User: The target is a RimJ/RimL family protein N-acetyltransferase from Microbacteriaceae.

Target sequence: MAVPFRGRGLLTEAAHAVVEFGFDSAPAGLGLVRIEWHAYAGNVASARVARRVGFHFEGTLRLGAAGRNGREDDWVAGMLVGDREKSPAWSILP

Starting nanobody, numbered sequentially along the chain: QVKLQESGGGLVQPGGSLRLSCASSVPHFSRFGLGWYRQAPGKQRELVAGISSDGSTYYADSVKGRFTISRDDAKNTVFLQMNSLTTEDTAVYYCNAGLEALGIRLDYWGQGTQVTVSS

Predicted complex (target, then binder):
């Protein structure tokens, strides 16, 4: 018996869990005060997840990431432990 | 506050050896990838050596065969054995503990320890 396409929200749920682990107090979590999201420029699917979980887009680092075939532009977003508001619009997303 | 604290830096003559240590209070230490980075004056910080949670290692070409990274998860410590040092190895050395999932990076950084190789 297949569960038809119940995986649509799994990346968002997983990303929330990673964020929560980063911010939760030690020893249950890591007690971080700032975390970052990175992706190669053009990875819109990852960017949508990051915006949805509350990251704030901070910019594109020109050739900031190493890739298999050379360096690529790096999209960067940040989140602070105190952030509770919806992230603003991202210039790289519609 | 969770900390990474480097020690073992100092002044050494060319051809000499140093062992850097990084003591950690990072929770879930065994799950982290660990790394040593260095930054010489006027240069960008560079990865020198890394060790994954499963023990796999990475070395920059400039240090292969001379430097050895190791980890002791029971003592929450990562080490860098540096042999056959040259003046080009002079830098501030930083310890890093990192996790990454779904593009999200969770990192701790130490404050750094100075290594000076001079005759």
């Amino acid at each position: 018996m297949a569960v038809p396409f119940r995986g649509r929200g799994l990346l968002t749920e997983a990303a929330h869990a990673v964020v929560e682990f980063g911010f939760d107090s030690a020893p249950a979590g890591l007690g971080l005060v700032r975390i970052e999201w990175h992706a190669y420029a053009g990875n819109v699917a990852s960017a949508r997840v990051a915006r949805r979980v509350g990251f704030h887009f901070e910019g594109t680092l020109r050739l900031g990431a190493a890739g298999r075939n050379g360096r690529e532009d790096d999209w960067v977003a940040g989140m602070l432990v105190g952030d509770r508001e919806k992230s603003p619009a991202w210039s790289i997303l519609p | 506050q969770v900390k990474l604290q480097e020690s073992g830096g100092g002044l050494v003559q060319p051809g000499g050896s140093l062992r850097l240590s990084c003591a950690s209070s990072v929770p879930h230490f065994s799950r982290f990838g660990l790394g040593w980075y260095r930054q010489a004056p006027g240069k960008q910080r560079e990865l020198v050596a890394g060790i994954s949670s499963d023990g796999s290692t990475y070395y920059a070409d400039s240090v292969k065969g001379r430097f050895t990274i190791s980890r002791d998860d029971a003592k929450n410590t990562v080490f860098l054995q540096m042999n056959s040092l040259t003046t080009e190895d002079t830098a501030v050395y930083y310890c890093n503990a990192g996790l990454e999932a779904l593009g999200i990076r969770l990192d701790y950084w130490g404050q750094g320890t100075q290594v000076t190789v001079s005759s």

Advisor: All structures and binding outcomes here are computed, and none has been checked by experiment.

User: In the first trial, what's the predicted effect of the nanobody mutations L106→R and D107→Y on binding?

Advisor: Strongly negative. In CDR3, L106 packs against the target's G22, L30, L32 and I35, while D107 only grazes its L32. The variant has no reliable pose. A charge in that hydrophobic pocket is the likely problem, though the two mutations aren't separated.

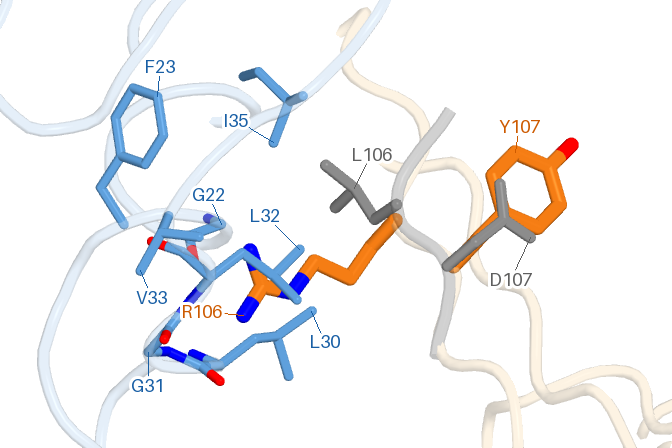
L106→R and D107→Y on the earlier pose near target G22, L30, L32 and I35, with old side chains gray, new ones orange and target residues blue. Throughout, dashed lines are the polar contacts of just the one model drawn; the text goes by what most predictions agree on, which may be fewer bonds.

User: Is predicted binding enhanced by I104→N?

Advisor: No, greatly diminished. This CDR3 isoleucine rests on the target's A15, V18 and F55, and with asparagine no convincing pose emerges. Those nonpolar side chains probably leave a polar amide without hydrogen-bond partners.

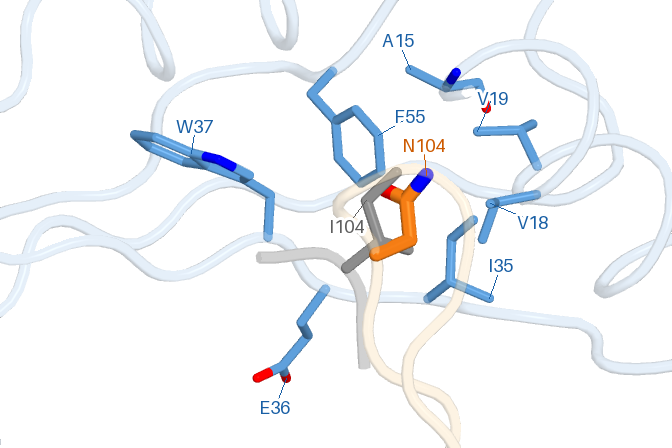
I104→N on the earlier pose, near target A15, V18 and F55.

User: Is the nanobody expected to bind better with R105→W?

Advisor: No, about the same. Both residues lie against the target's H38 and form a backbone-to-backbone hydrogen bond with its E36. That bond needs no particular side chain, which may explain the tolerance. The current lead keeps arginine.

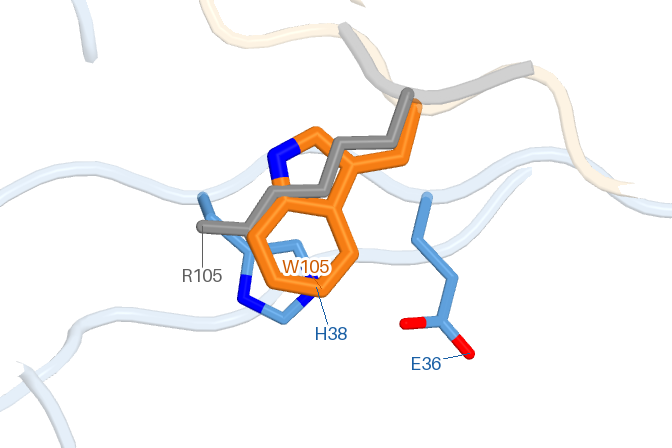
R105→W beside target E36 and H38.

User: What's the predicted effect of I104→F?

Advisor: Negative. Phenylalanine keeps isoleucine's contacts and also reaches the target's V19, W37 and A50, while the nanobody's L102 picks up target L11. The added contacts don't explain the decline, though the ring may fit less comfortably than a compact, branched side chain.

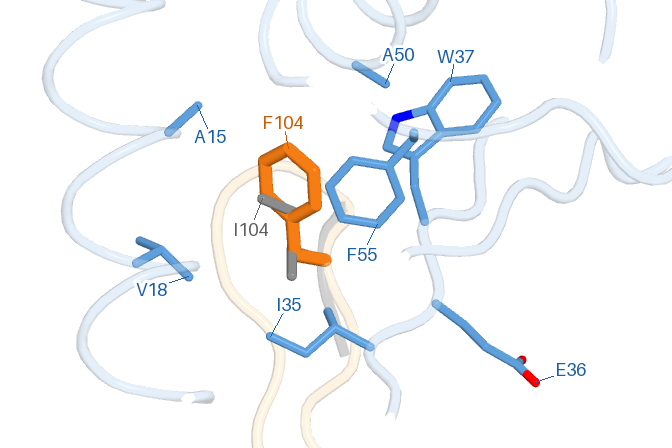
I104→F among target A15, V18, W37, A50 and F55.

User: Does L99→P enhance modelled binding?

Advisor: No, it diminishes it. L99, in CDR3, brushes the target's F21 and L30, whereas proline makes no consistent contact. The pose shifts, bringing new contacts with target R6, V18 and F21, but the nanobody loses F32's packing on L30, L106's on G22 and Y108's hydrogen bond to the L30 backbone. Proline may be reshaping the loop.

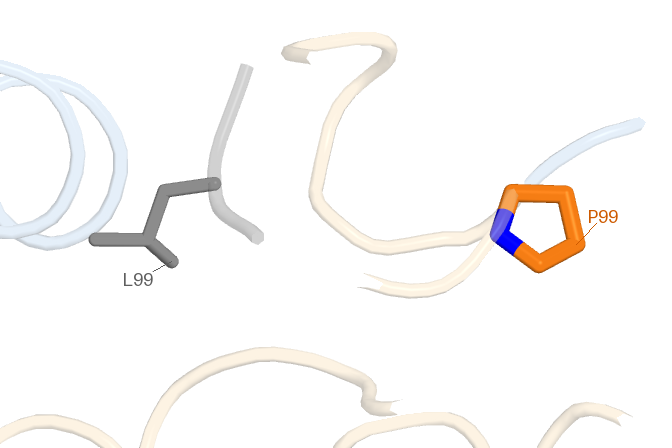
L99→P, with the old binder laid onto the new pose and no target residue close enough to draw.

User: Should it bind better with F32→Y and L99→I together?

Advisor: No, the prediction is worse. F32, in CDR1, packs on the target's L30, but tyrosine only skims L30 and F21. Isoleucine also loses L99's light contacts. Either loss could be responsible.

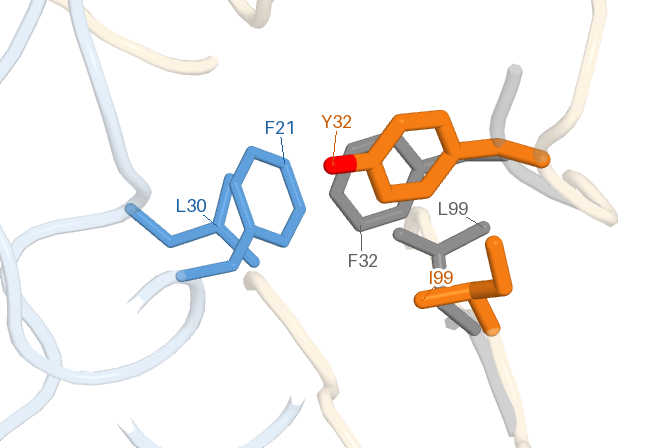
F32→Y and L99→I near target F21 and L30.

User: And the predicted effect of L99→N?

Advisor: Negative. Asparagine just grazes the target's V18, and the pose shifts. The nanobody gains contacts with target F21 and L11, but A101 leaves V18, F32 leaves L30, and Y108 loses its hydrogen bond. Position 99 may matter more for seating the loop than for touching the target.

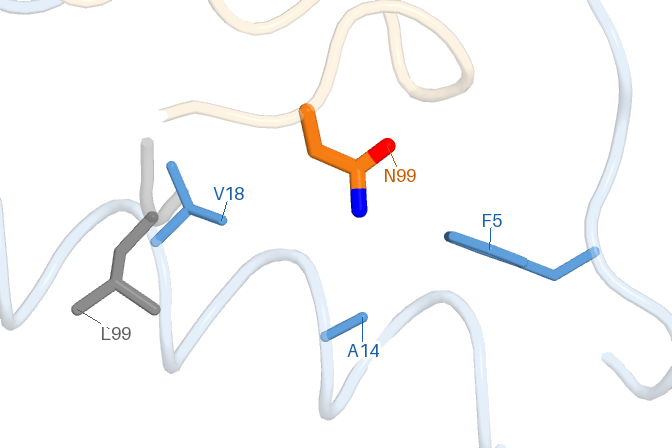
L99→N near target F5, A14 and V18, with the old binder laid onto the new pose.

User: Is computed binding enhanced by H28→F?

Advisor: Yes, enhanced. The CDR1 histidine sits loosely by the target's F21, P27 and L30, while phenylalanine packs against F21. The nanobody's own P27 and F32 join it there, and V26 settles on target L30. This hydrophobic cluster seems to outweigh Y108 losing its hydrogen bond and its contact with target L32. The variant becomes the current lead.

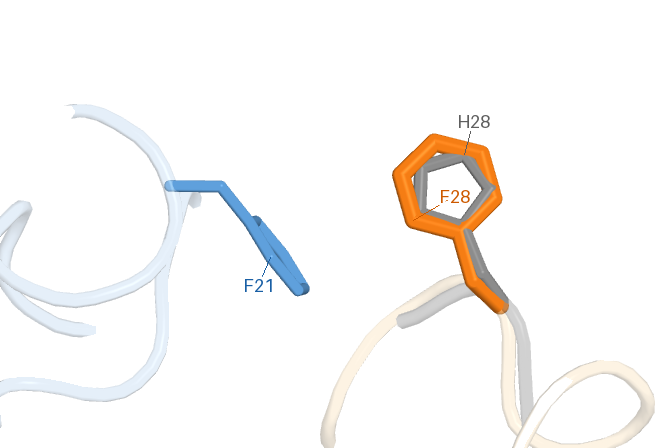
H28→F beside target F21, with the old binder laid onto the new pose.

User: Is it expected to bind better with P27→M and G103→D?

Advisor: No, about the same. Methionine trades proline's contact with the target's F21 for the target's P27 and A28. Aspartate keeps G103's backbone hydrogen bond to target H38 and adds a bond to S46. The mutations may offset each other or both matter little, and neither is kept.

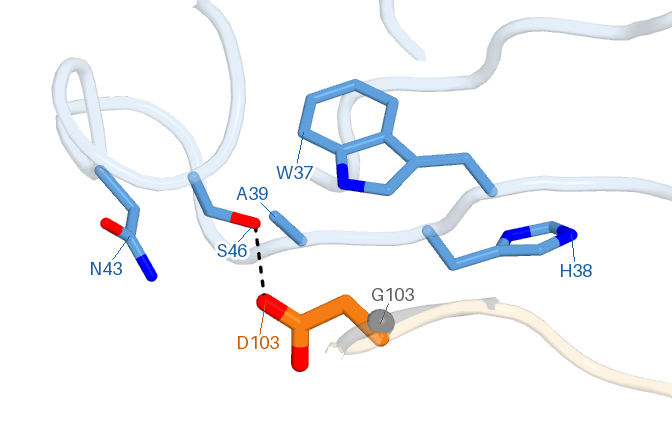
G103→D near target W37, H38 and S46.

User: What's the predicted effect of L99→F with D107→E?

Advisor: Positive, and both enter the current lead. L99 has no stable contact by this stage, and phenylalanine only brushes the target's V18. Glutamate grazes target L32 as aspartate does, while the nanobody's Q1 gains G31 and L32. These modest changes don't clearly explain the gain or show which mutation supplies it.

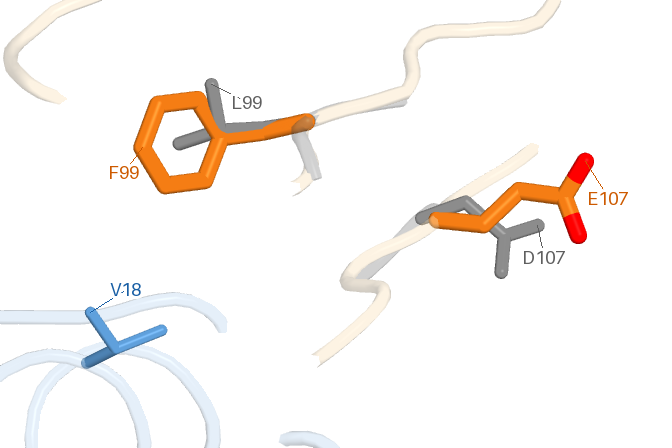
D107→E and L99→F, with target V18.

User: Do P27→I and L106→N enhance predicted binding?

Advisor: No, it is greatly diminished. Isoleucine keeps the contact with target F21 and adds the target's P27 and A28. Asparagine hydrogen-bonds to the backbone of target V18 and still meets L30 and L32, but gives up leucine's packing on V18, F21, G22 and I35. The nanobody's Y108 also leaves L30. Lost hydrophobic packing at 106 is the likelier cause, although it isn't isolated.

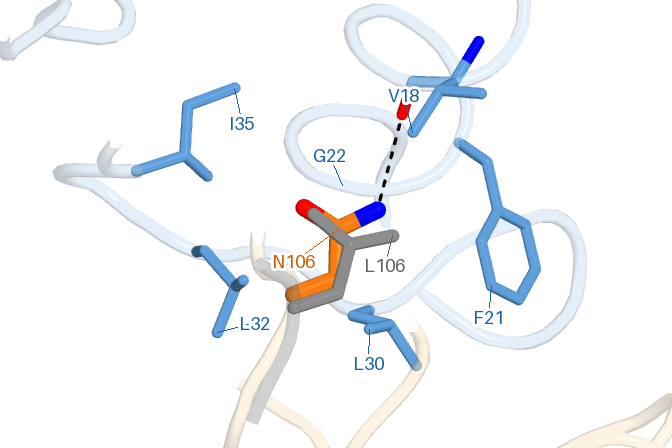
L106→N among target V18, F21, G22, L30, L32 and I35.

User: Does the modelled nanobody bind better with F99→Y and L102→I?

Advisor: No, about the same. Tyrosine skims the target's V18 as phenylalanine does, and isoleucine covers its A14 and A15 as leucine does. These conservative swaps appear to preserve the fit, and the current lead stands.

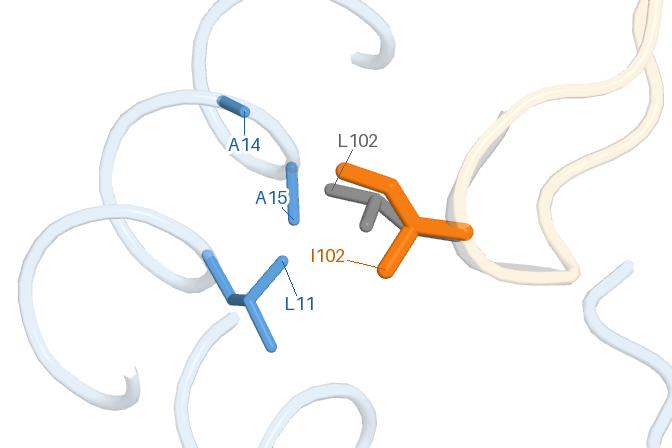
L102→I beside target L11, A14 and A15.

User: What's the predicted effect of Y108→D?

Advisor: Negative. Tyrosine, at the end of CDR3, lies on the target's L30, which aspartate hardly reaches. The nanobody's Q1 also loses target G31 and L32, and V2 loses a backbone hydrogen bond to L30. The ring probably covers that leucine and helps position the nanobody's N-terminus.

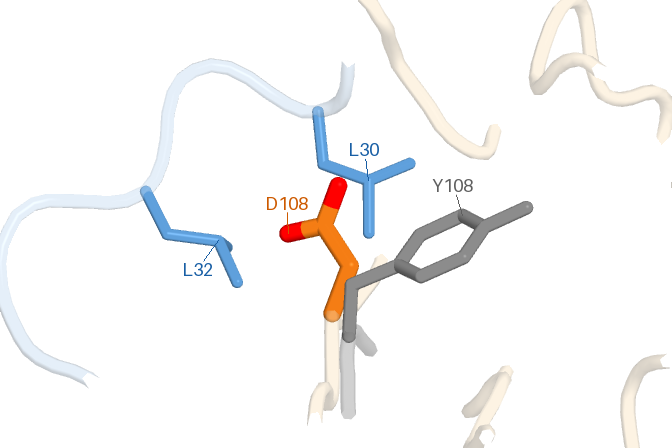
Y108→D near target L30 and L32.

User: Is computed binding enhanced by R31→Q?

Advisor: No, essentially unaltered, so it isn't adopted here. Neither residue at this CDR1 position holds a contact with the target. Elsewhere, the nanobody's F99 packs onto target V18, while Q1 loses L32 and V2 loses its packing and hydrogen bond with L30.

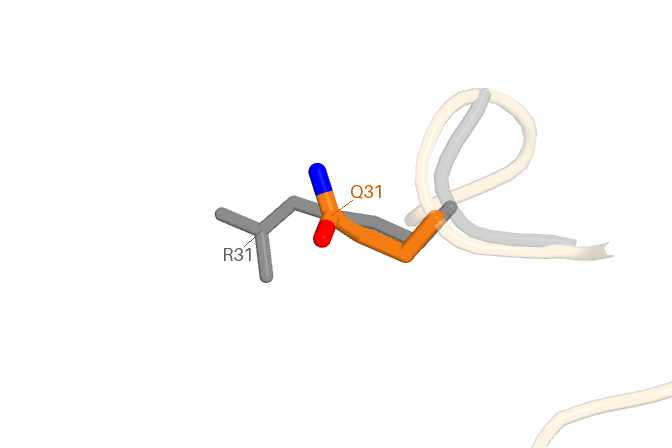
R31→Q, with no target residue close enough to draw.

User: Is it expected to bind better with R31→Q and G98→K together?

Advisor: Yes, better, and both join the current lead. Neither position contacts the target consistently, before or after. Instead, the nanobody's framework K3 now packs on target A26 and L30 and hydrogen-bonds to the L30 backbone, replacing contacts made by Q1 and V2. Since R31→Q alone is neutral, G98→K appears to matter, by itself or in combination, perhaps by altering CDR3's shape.

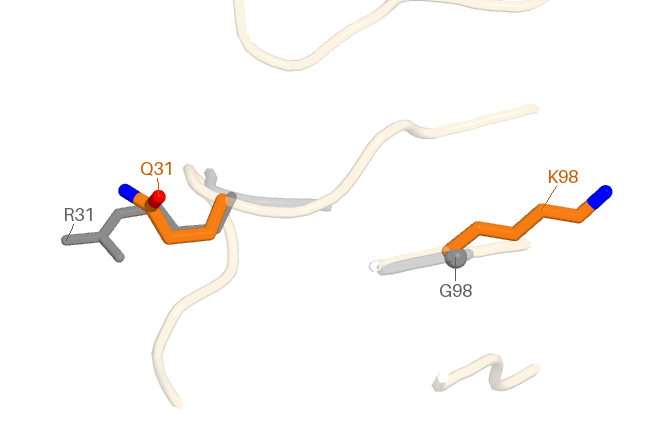
R31→Q and G98→K, with no target residue close enough to draw.

User: What's the predicted effect of L102→F?

Advisor: Neutral, so leucine stays. Phenylalanine keeps its contacts with the target's L11, A14 and A15, and adds V18 and a backbone hydrogen bond to W37. The contacts don't show why these additions bring no benefit.

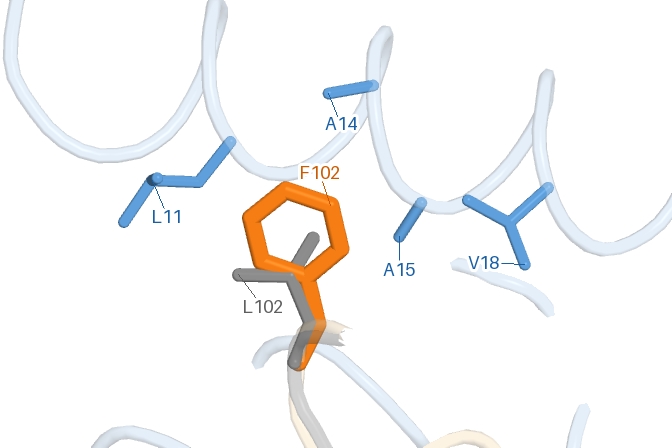
L102→F beside target L11, A14, A15 and V18.

User: Which design is best overall, and what does this target want?

Advisor: The best carries H28→F, R31→Q, G98→K, L99→F and D107→E. It has a confidently modelled interface and is predicted to bind far better than the starting nanobody.

Final sequence: QVKLQESGGGLVQPGGSLRLSCASSVPFFSQFGLGWYRQAPGKQRELVAGISSDGSTYYADSVKGRFTISRDDAKNTVFLQMNSLTTEDTAVYYCNAKFEALGIRLEYWGQGTQVTVSS

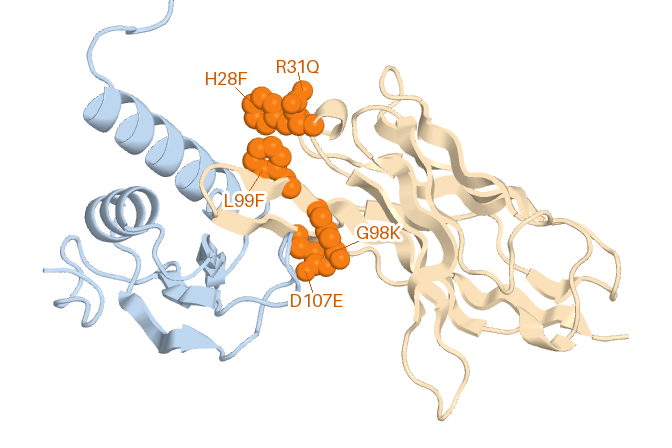
The final complex, with the target pale blue, the nanobody pale orange and the mutated side chains as orange spheres.

The predictions favor a hydrophobic CDR3 lying along the target's helix from L11 to G22. Its main anchors are I104, against target A15, V18, V19 and F55, and L106, against V18, F21, G22, L30 and I35. Beside them, the nanobody's G103 and R105 pair by backbone hydrogen bonds with the target strand at H38 and E36, where side-chain identity seems less important. Position 102 appears to accept several hydrophobic residues.

Around the target's F21 and L30, the predictions favor aromatic nanobody residues at 28, 32 and 108, with K3 bonding to the L30 backbone. K98, F99 and E107 belong to the favored combinations, though their individual roles are uncertain.

They disfavor asparagine or phenylalanine at 104, proline or asparagine at 99, and aspartate at 108. Polar or charged residues at 106 also look costly, although they appear only in paired mutations.